Q: Which surface of the target does this minibinder cover? The target is a YqcC family protein from Paraglaciecola.

Target sequence: MPCRYKEVEVLLKKLEKQMTLALLWSDAPPSDVDLNSQAPFACDKIPFEHWLQFIFIPKMTMVVNSRNSLPQNLLLMPMAEQSFLGRSHLSKVLLVIAEIDRWFECFSRESRV

Starting binder: MSEFEKLRKLARKKAKEIVKEGKKEEGEFTVELNGKEYKFRYAPPERFPGKMIVYPEDPDSNGNFYVIIVPLQ

This is the structural model for those sequences.
């Protein structure tokens, strides 16, 4: 398995762990209508943490498991900062999101060369 | 600078122009980079007062996981 897919898998596991420790990990999935939102990050329908748990992580896990092309246009921090504003207990979740953003920035630069 | 970074800078610049023109409602625009056109939508979402969110036409699909956020002031 290429090193890049393993590195993404590690980042996804870190994100789940920090979300769980911060009590963001939910047992109750959103409705199918909310999951099909056309707004970015489903921001008109669900909280960003639910988008991470029920849309982002499953999609990226499928990409990793299938060895499909990784996304080239990824930057989560702007939405994360706005969504988590005033919730200082989420700082470790933000640190992992920053790690993910940095990883994909490097990946995007390498893939274009 | 990556093509993604260049694209985000172009979209941010256009969005700032739109805000300076006093447009505070939803809309759309295109930018051109390397001979290709990219369509963006923008809106002032209820969840983020005082902000304009700019996003690619097909967010959360085909490898587009980002937004551009600019202040309305």
């Amino acid at each position: 398995m290429p090193c890049r897919y393993k590195e993404v898998e590690v980042l996804l596991k870190k994100l789940e762990k920090q979300m769980t420790l911060a009590l963001l990990w939910s047992d109750a999935p959103p409705s199918d209508v909310d999951l099909n939102s056309q707004a970015p990050f489903a921001c008109d329908k669900i909280p960003f943490e639910h988008w991470l748990q029920f849309i982002f992580i499953p999609k990226m896990t499928m990409v990793v498991n299938s060895r499909n092309s990784l996304p080239q246009n990824l930057l989560l921090m702007p939405m994360a900062e706005q969504s988590f504003l005033g919730r200082s207990h989420l700082s470790k979740v933000l640190l992992v999101i920053a790690e993910i953003d940095r990883w994909f920035e490097c990946f995007s630069r390498e893939s274009r060369v | 600078m990556s093509e993604f970074e260049k694209l985000r800078k172009l979209a941010r610049k256009k969005a700032k122009e739109i805000v300076k023109e006093g447009k505070k409602e939803e809309g759309e625009f295109t930018v051109e980079l390397n001979g290709k056109e990219y369509k963006f939508r923008y809106a002032p979402p209820e969840r983020f007062p005082g902000k304009m969110i700019v996003y690619p036409e097909d967010p959360d699909s085909n490898g587009n996981f980002y937004v551009i956020i600019v202040p309305l002031q």

A: It covers the target loop around Pro40, Phe41 and Cys43, a second loop from Pro71 to Leu75, and helical residues including Trp51, Pro78, Met79 and Gln82. All structures and binding effects here are computed, not measured. Each mutant is made from, and compared with, the best design so far, called the reference.

Q: Binder Tyr66 lies in a loop against target Asn73 and Leu75. Is Tyr66 to Asn something I'd regret ordering?

A: Probably; predicted binding gets much worse. Asn66 hydrogen-bonds to the backbone of target Asn73, but the ring's packing disappears, and binder Phe65 loses a backbone hydrogen bond. A small polar group seems a poor substitute for that ring.

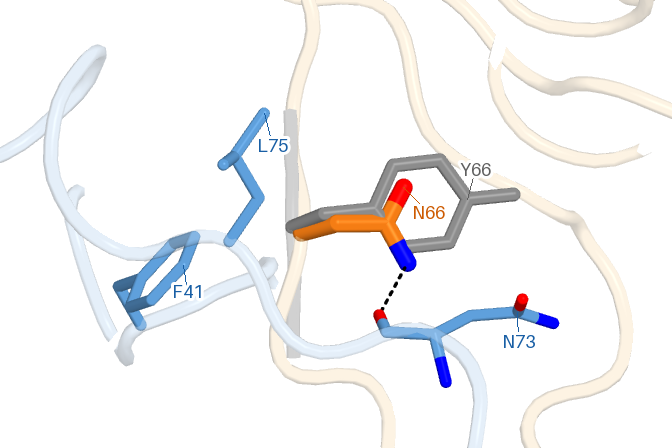
Tyr66 to Asn near target Asn73 and Leu75, with the old side chain gray, the new one orange and target residues blue. Dashes in these pictures mark polar contacts in a single prediction; some don't hold up in repeat predictions, and the text doesn't count them.

Q: Binder Phe65 nestles among target Trp51, Phe56, Lys59, Pro71 and Leu74. Before I order Phe65 to Tyr, does it hurt binding?

A: No, it's predicted to be essentially neutral, and the reference stays. Tyrosine keeps those neighbours and the backbone hydrogen bonds to target Asn73 and Leu75, so its hydroxyl apparently adds little.

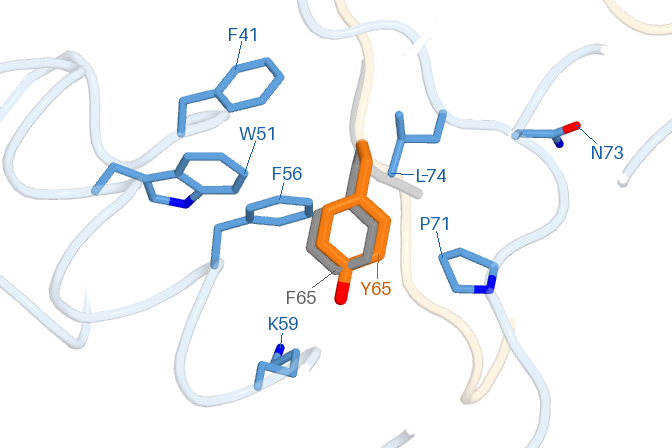
Phe65 to Tyr among target Trp51, Phe56, Pro71 and Leu74.

Q: Binder Glu3 forms a salt bridge with target Arg112, and binder Ile69, on a strand, meets target Pro78 and Gln82. Would Glu3 to Ala with Ile69 to Glu hurt the grip?

A: Yes, it would greatly weaken predicted binding. The salt bridge goes and Glu69 only grazes the target, although binder Lys51 gains a hydrogen bond to target Gln82. Either loss could be responsible.

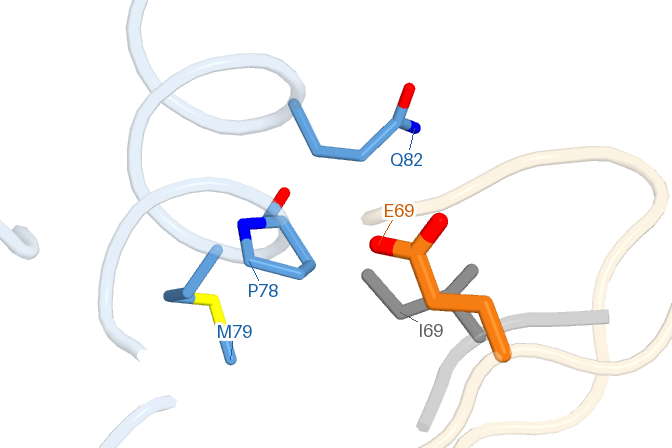
Ile69 to Glu beside target Pro78, Met79 and Gln82.

Q: On the binder's first helix, Phe4 covers target Asn73, Leu74 and Leu75, and Arg8 also touches that Leu75. True or false: Phe4 to Leu with Arg8 to Glu binds less well than the reference.

A: True, far less well in the prediction. Leu4 reaches only target Asn73, and Glu8 has no lasting contact. Losing both contacts with target Leu75 is a plausible cause.

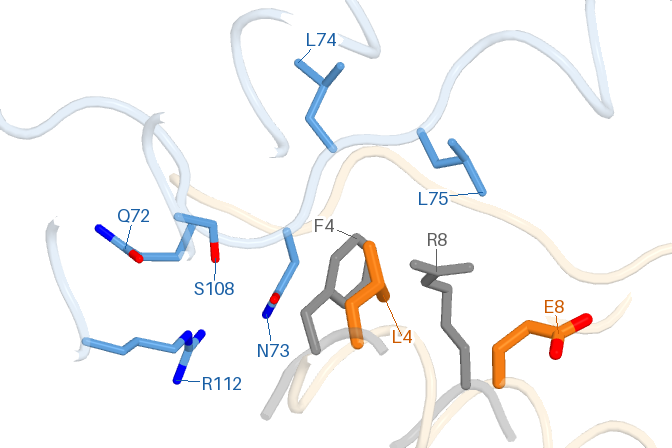
Phe4 to Leu and Arg8 to Glu near target Asn73, Leu74 and Leu75.

Q: Binder Arg47 hydrogen-bonds to the backbone of target Cys43, while binder Lys51 just brushes target Gln82. What is the expected affinity change for Arg47 to Glu with Lys51 to Asn?

A: A large decrease. Neither new residue holds a contact, and the binder shifts position. The more negative charge may matter, but the two changes can't be separated.

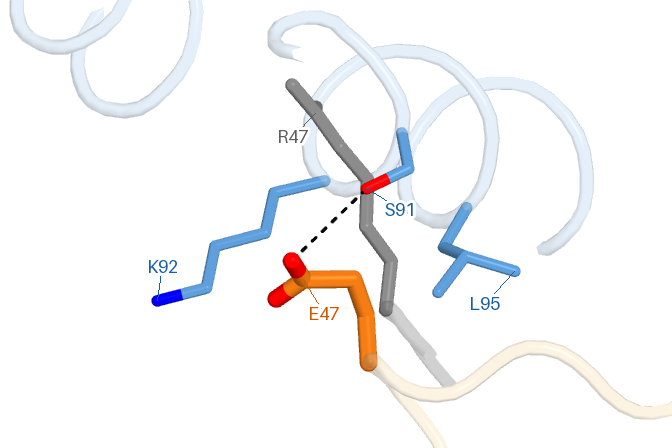
Arg47 to Glu with target Ser91, Lys92 and Leu95, the old binder overlaid on the new pose.

Q: Does Ile69 to Ala alone, at the binder's contact with target Pro78 and Gln82, reduce its hold?

A: Yes, the modelled hold is sharply reduced. Alanine makes no stable contact, which suggests that this spot needs a longer nonpolar side chain to reach the target helix.

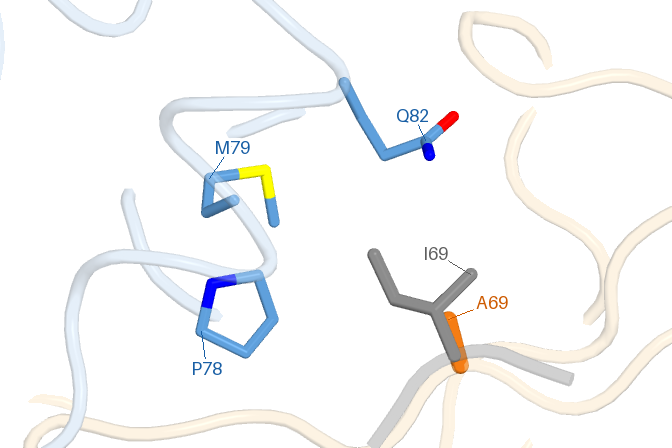
Ile69 to Ala opposite target Pro78, Met79 and Gln82.

Q: Binder Phe4 rests on target Asn73 through Leu75, and binder Phe48 on target Met79 and Gln82. Would I regret ordering Phe4 to Gly with Phe48 to Leu?

A: Probably; computed binding gets worse. Leu48 keeps both partners, whereas Gly4 hardly reaches target Asn73 and binder Arg8 leaves target Leu75. That points toward position 4, without isolating it.

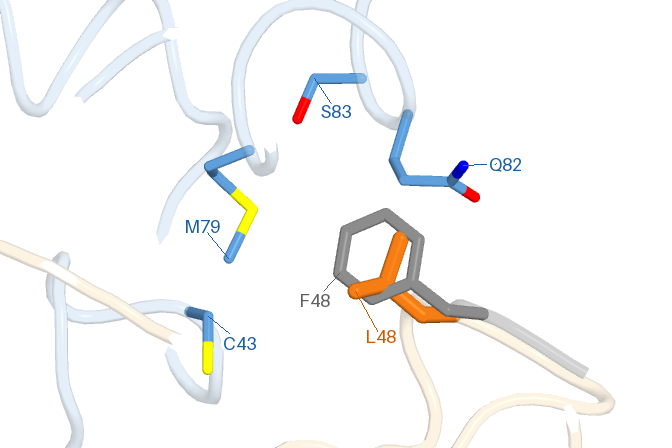
Phe48 to Leu beside target Met79 and Gln82.

Q: Arg47 to Asn replaces the binder residue bonded to the backbone of target Cys43. Before it goes on the order sheet, does it hurt binding?

A: No, the prediction is about level, so the reference keeps arginine. Asparagine bonds to the same backbone, suggesting that a positive charge is dispensable here.

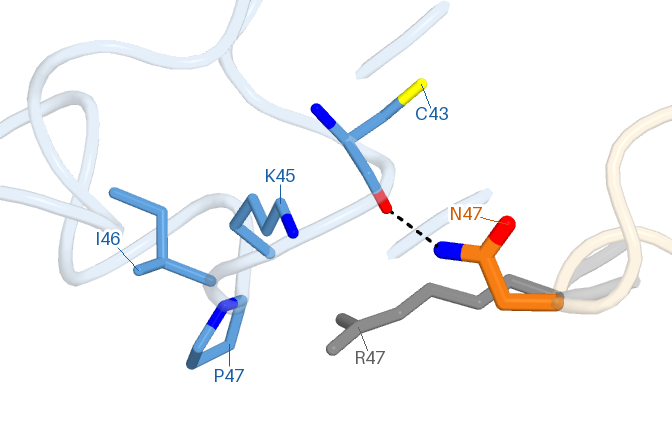
Arg47 to Asn near target Cys43, Lys45 and Ile46.

Q: Binder Lys51 skims target Gln82, and binder Tyr66 leans on target Asn73 and Leu75. Would Lys51 to Leu with Tyr66 to Ile hurt the grip?

A: Yes, it's predicted to weaken severely. No reliable bound arrangement emerges, so contacts can't explain the result.

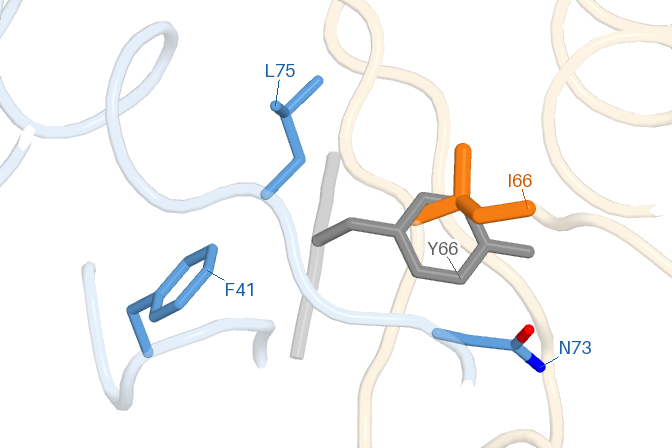
Tyr66 to Ile near target Asn73 and Leu75, the mutant overlaid on the earlier design's pose.

Q: Binder Ile53, on a strand, only grazes target Pro40. True or false: with Ile53 to Leu, the design no longer binds as well as the reference.

A: False; it's predicted to bind better and becomes the reference. Leu53 lightly touches target Pro40, Cys43 and Met79. Binder Asp60 gains contact with target Pro40, and binder Gly63 adds a hydrogen bond to target Asn73. Leucine's different branching may help the surfaces settle together, though such light contacts leave the reason uncertain.

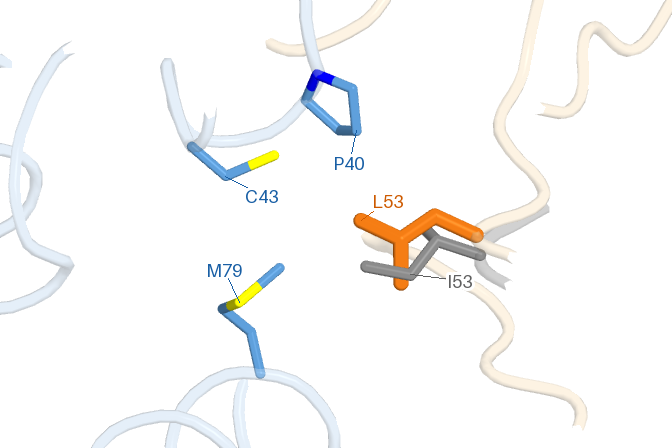
Ile53 to Leu facing target Pro40, Cys43 and Met79.

Q: Binder Phe4 still spans target Asn73, Leu74 and Leu75. What is the expected affinity change for Phe4 to Thr?

A: A decrease. Threonine hydrogen-bonds to target Asn73 but gives up both leucines, and binder Glu3 stops resting against target Arg112. The polar bond probably can't repay the lost hydrophobic contact.

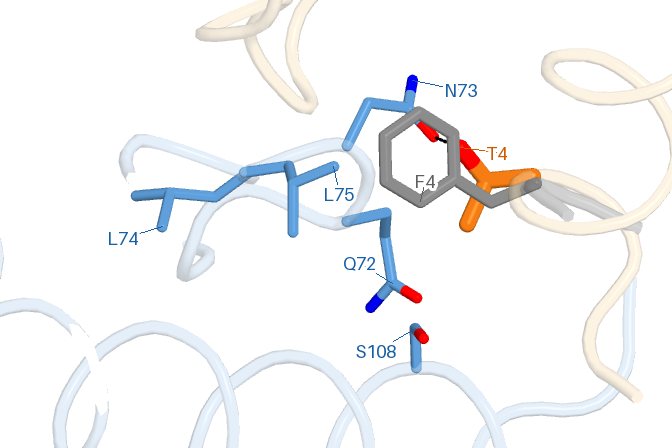
Phe4 to Thr beside target Asn73, Leu74 and Leu75.

Q: In the binder's loops, Pro45 has no lasting target contact and Pro59 touches target Pro40. Does Pro45 to Tyr with Pro59 to Phe reduce the hold?

A: No, the predicted hold becomes firmer, and both changes join the reference. Tyr45 lies against target Ala39, Pro40, Cys43 and Asp44, and Phe59 against target Pro40 and Phe41. Binder Asp60 trades its hydrogen bonds to target Phe41 and Trp51 for a salt bridge with target Lys59. Broader aromatic coverage of the target loop likely helps, but neither ring can take sole credit.

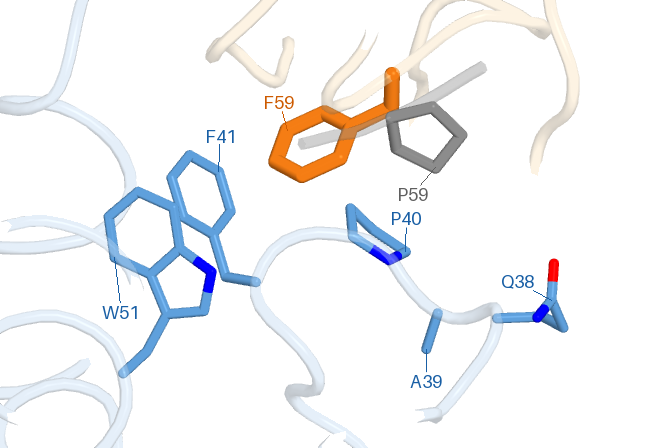
Pro59 to Phe near target Pro40, Phe41 and Trp51.

Q: Binder Phe48 now meets target Cys43, Met79 and Gln82, and binder Phe65 meets target Trp51, Pro71 and Leu74. Is Phe48 to Glu with Phe65 to Ser an order I'd regret?

A: Probably; predicted binding falls steeply. The binder moves, Glu48 finds no steady partner, and Ser65 ends up against target Pro40. Polar side chains presumably can't replace the rings on these largely nonpolar patches.

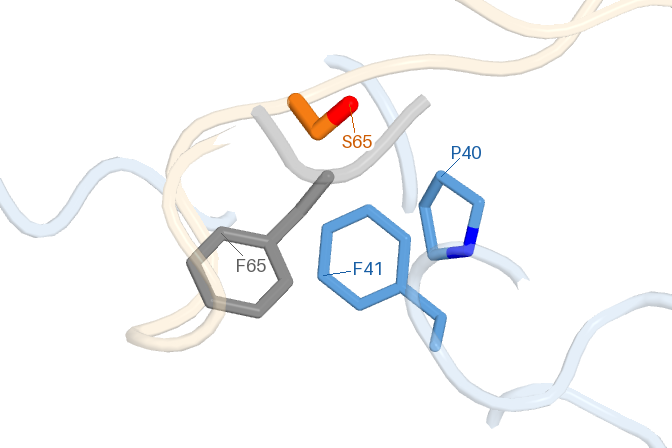
Phe65 to Ser with target Pro40 and Phe41, the old binder overlaid on the new pose.

Q: Binder Tyr55 sits on a strand against target Pro40. Before I order Tyr55 to Trp, does it hurt binding?

A: No, it's computed to be roughly neutral, and the reference keeps tyrosine. Tryptophan touches the same proline, so the bigger ring seems to offer nothing extra.

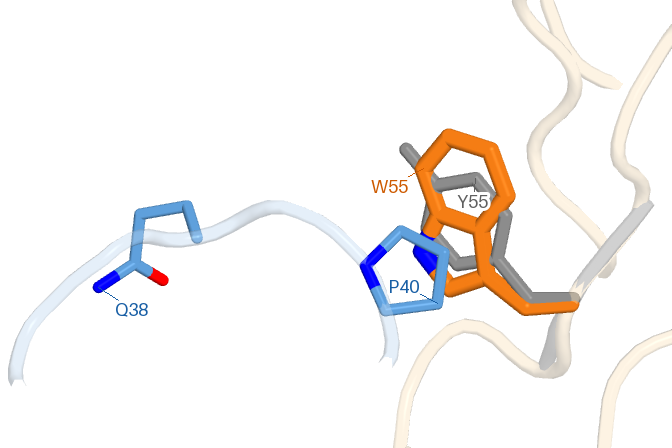
Tyr55 to Trp beside target Gln38 and Pro40.

Q: Binder Tyr66 contacts target Asn73 and Leu75, and binder Ile69 contacts target Pro78 and Gln82. Would Tyr66 to Phe with Ile69 to Glu hurt the grip?

A: Yes, the modelled grip is far weaker. Phe66 keeps its partners, but Glu69 scarcely reaches target Pro78, and binder Gly63 loses its backbone pairing with target Asn73. Glutamate is the likelier cause, given the earlier losses whenever Ile69 is replaced.

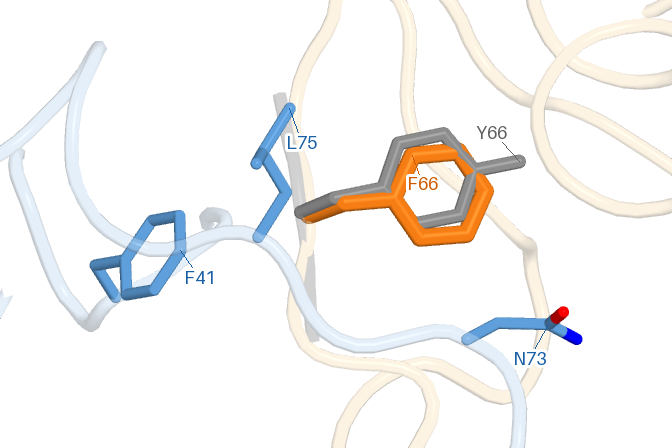
Tyr66 to Phe near target Phe41, Asn73 and Leu75.

Q: Binder Phe48 covers target Cys43, Met79 and Gln82, and binder Asn64 hydrogen-bonds to target Asn73. True or false: Phe48 to Lys with Asn64 to Asp binds less well than the reference.

A: True, as predicted binding goes. Lys48 bonds to the target backbone at Gln82, and Asp64 at Gln72 and Asn73. However, the ring's packing is gone, and binder Tyr45 leaves much of its target loop for target Met79 and Gln82. Those losses may outweigh the new bonds.

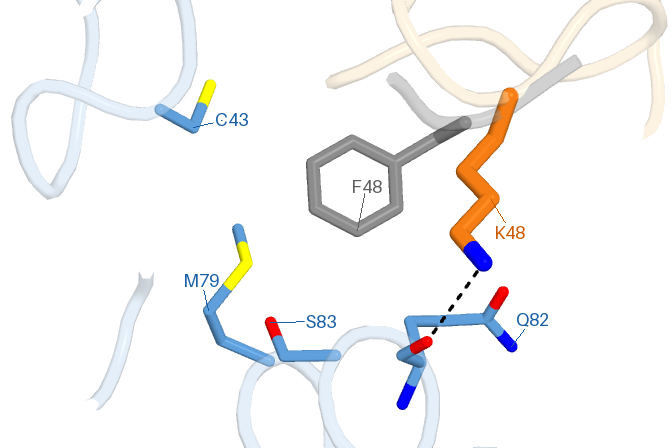
Phe48 to Lys near target Cys43, Met79 and Gln82.

Q: Binder Arg47 bonds to the target backbone at Cys43 and Ile46, and binder Val67 sits against target Phe41 and Met79. What affinity change is expected for Arg47 to Trp with Val67 to Tyr?

A: A large decrease. The binder is repositioned, with Trp47 along target Lys45, Ile46 and Pro47, and Tyr67 against target Cys43, Phe48 and Met79. Tyrosine may be too big for valine's space, though tryptophan could contribute.

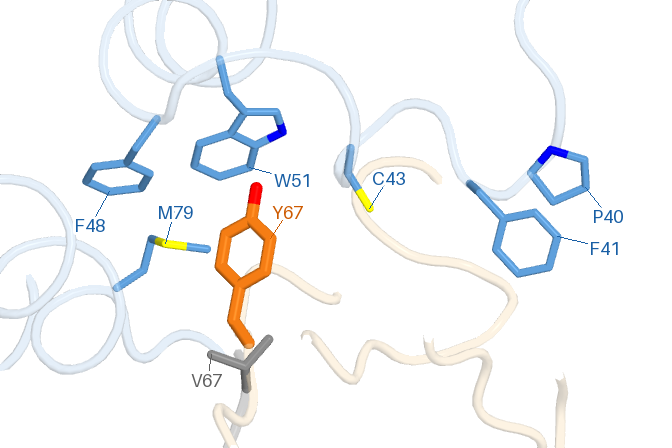
Val67 to Tyr among target Phe41, Cys43, Phe48 and Met79.

Q: With binder Phe4 on target Asn73 through Leu75, and binder Val67 on target Phe41 and Met79, does Phe4 to Trp plus Val67 to Arg reduce the hold?

A: Yes, the predicted hold is greatly reduced. The binder can't be placed with confidence, so there are no contacts to interpret. A long, charged side chain in valine's nonpolar setting is one possible cause.

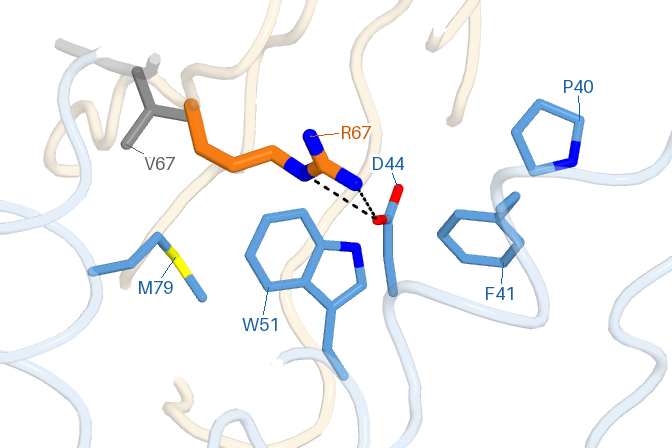
Val67 to Arg near target Phe41 and Met79, the mutant overlaid on the earlier design's pose.

Q: Which design comes out best overall?

A: The one carrying Ile53 to Leu, Pro45 to Tyr and Pro59 to Phe. It is predicted to bind far better than the start, with a confidently modelled interface.

Final binder: MSEFEKLRKLARKKAKEIVKEGKKEEGEFTVELNGKEYKFRYAPYERFPGKMLVYPEDFDSNGNFYVIIVPLQ

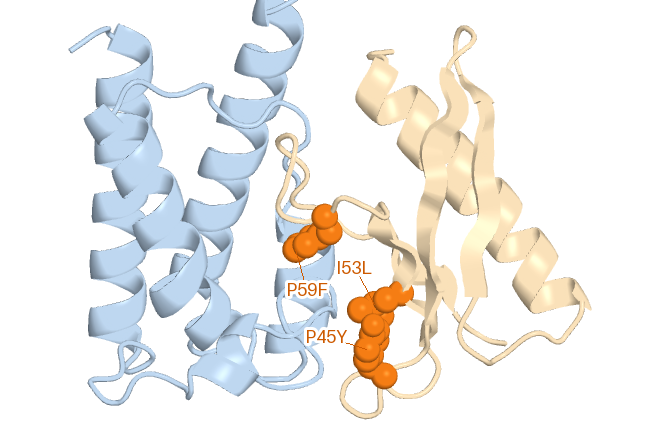
The final complex, with the target pale blue, the binder pale orange and side chains that differ from the start as orange spheres.

Q: What does this target want from a binder?

A: The predictions favor nonpolar coverage of both target loops and the nearby helix. Binder Phe4, Phe65 and Tyr66 supply rings along target Asn73 to Leu75, with backbone hydrogen bonds from binder Gly63 and Phe65. Around target Pro40, they favor aromatics at binder positions 45 and 59, assessed only as a pair, and leucine at 53. Binder Phe48, Val67 and Ile69 cover the helix around target Met79, with the clearest evidence for isoleucine at 69.

There is some latitude in the binder: Tyr at 65, Trp at 55 and Asn at 47 are each about neutral. The predictions argue against shrinking or charging position 69, and against small polar residues at 4 or 66, even when they add a hydrogen bond. Paired changes also warn, less certainly, against swapping the rings at 48 and 65 for charged or small polar groups, and against bulky residues at 67.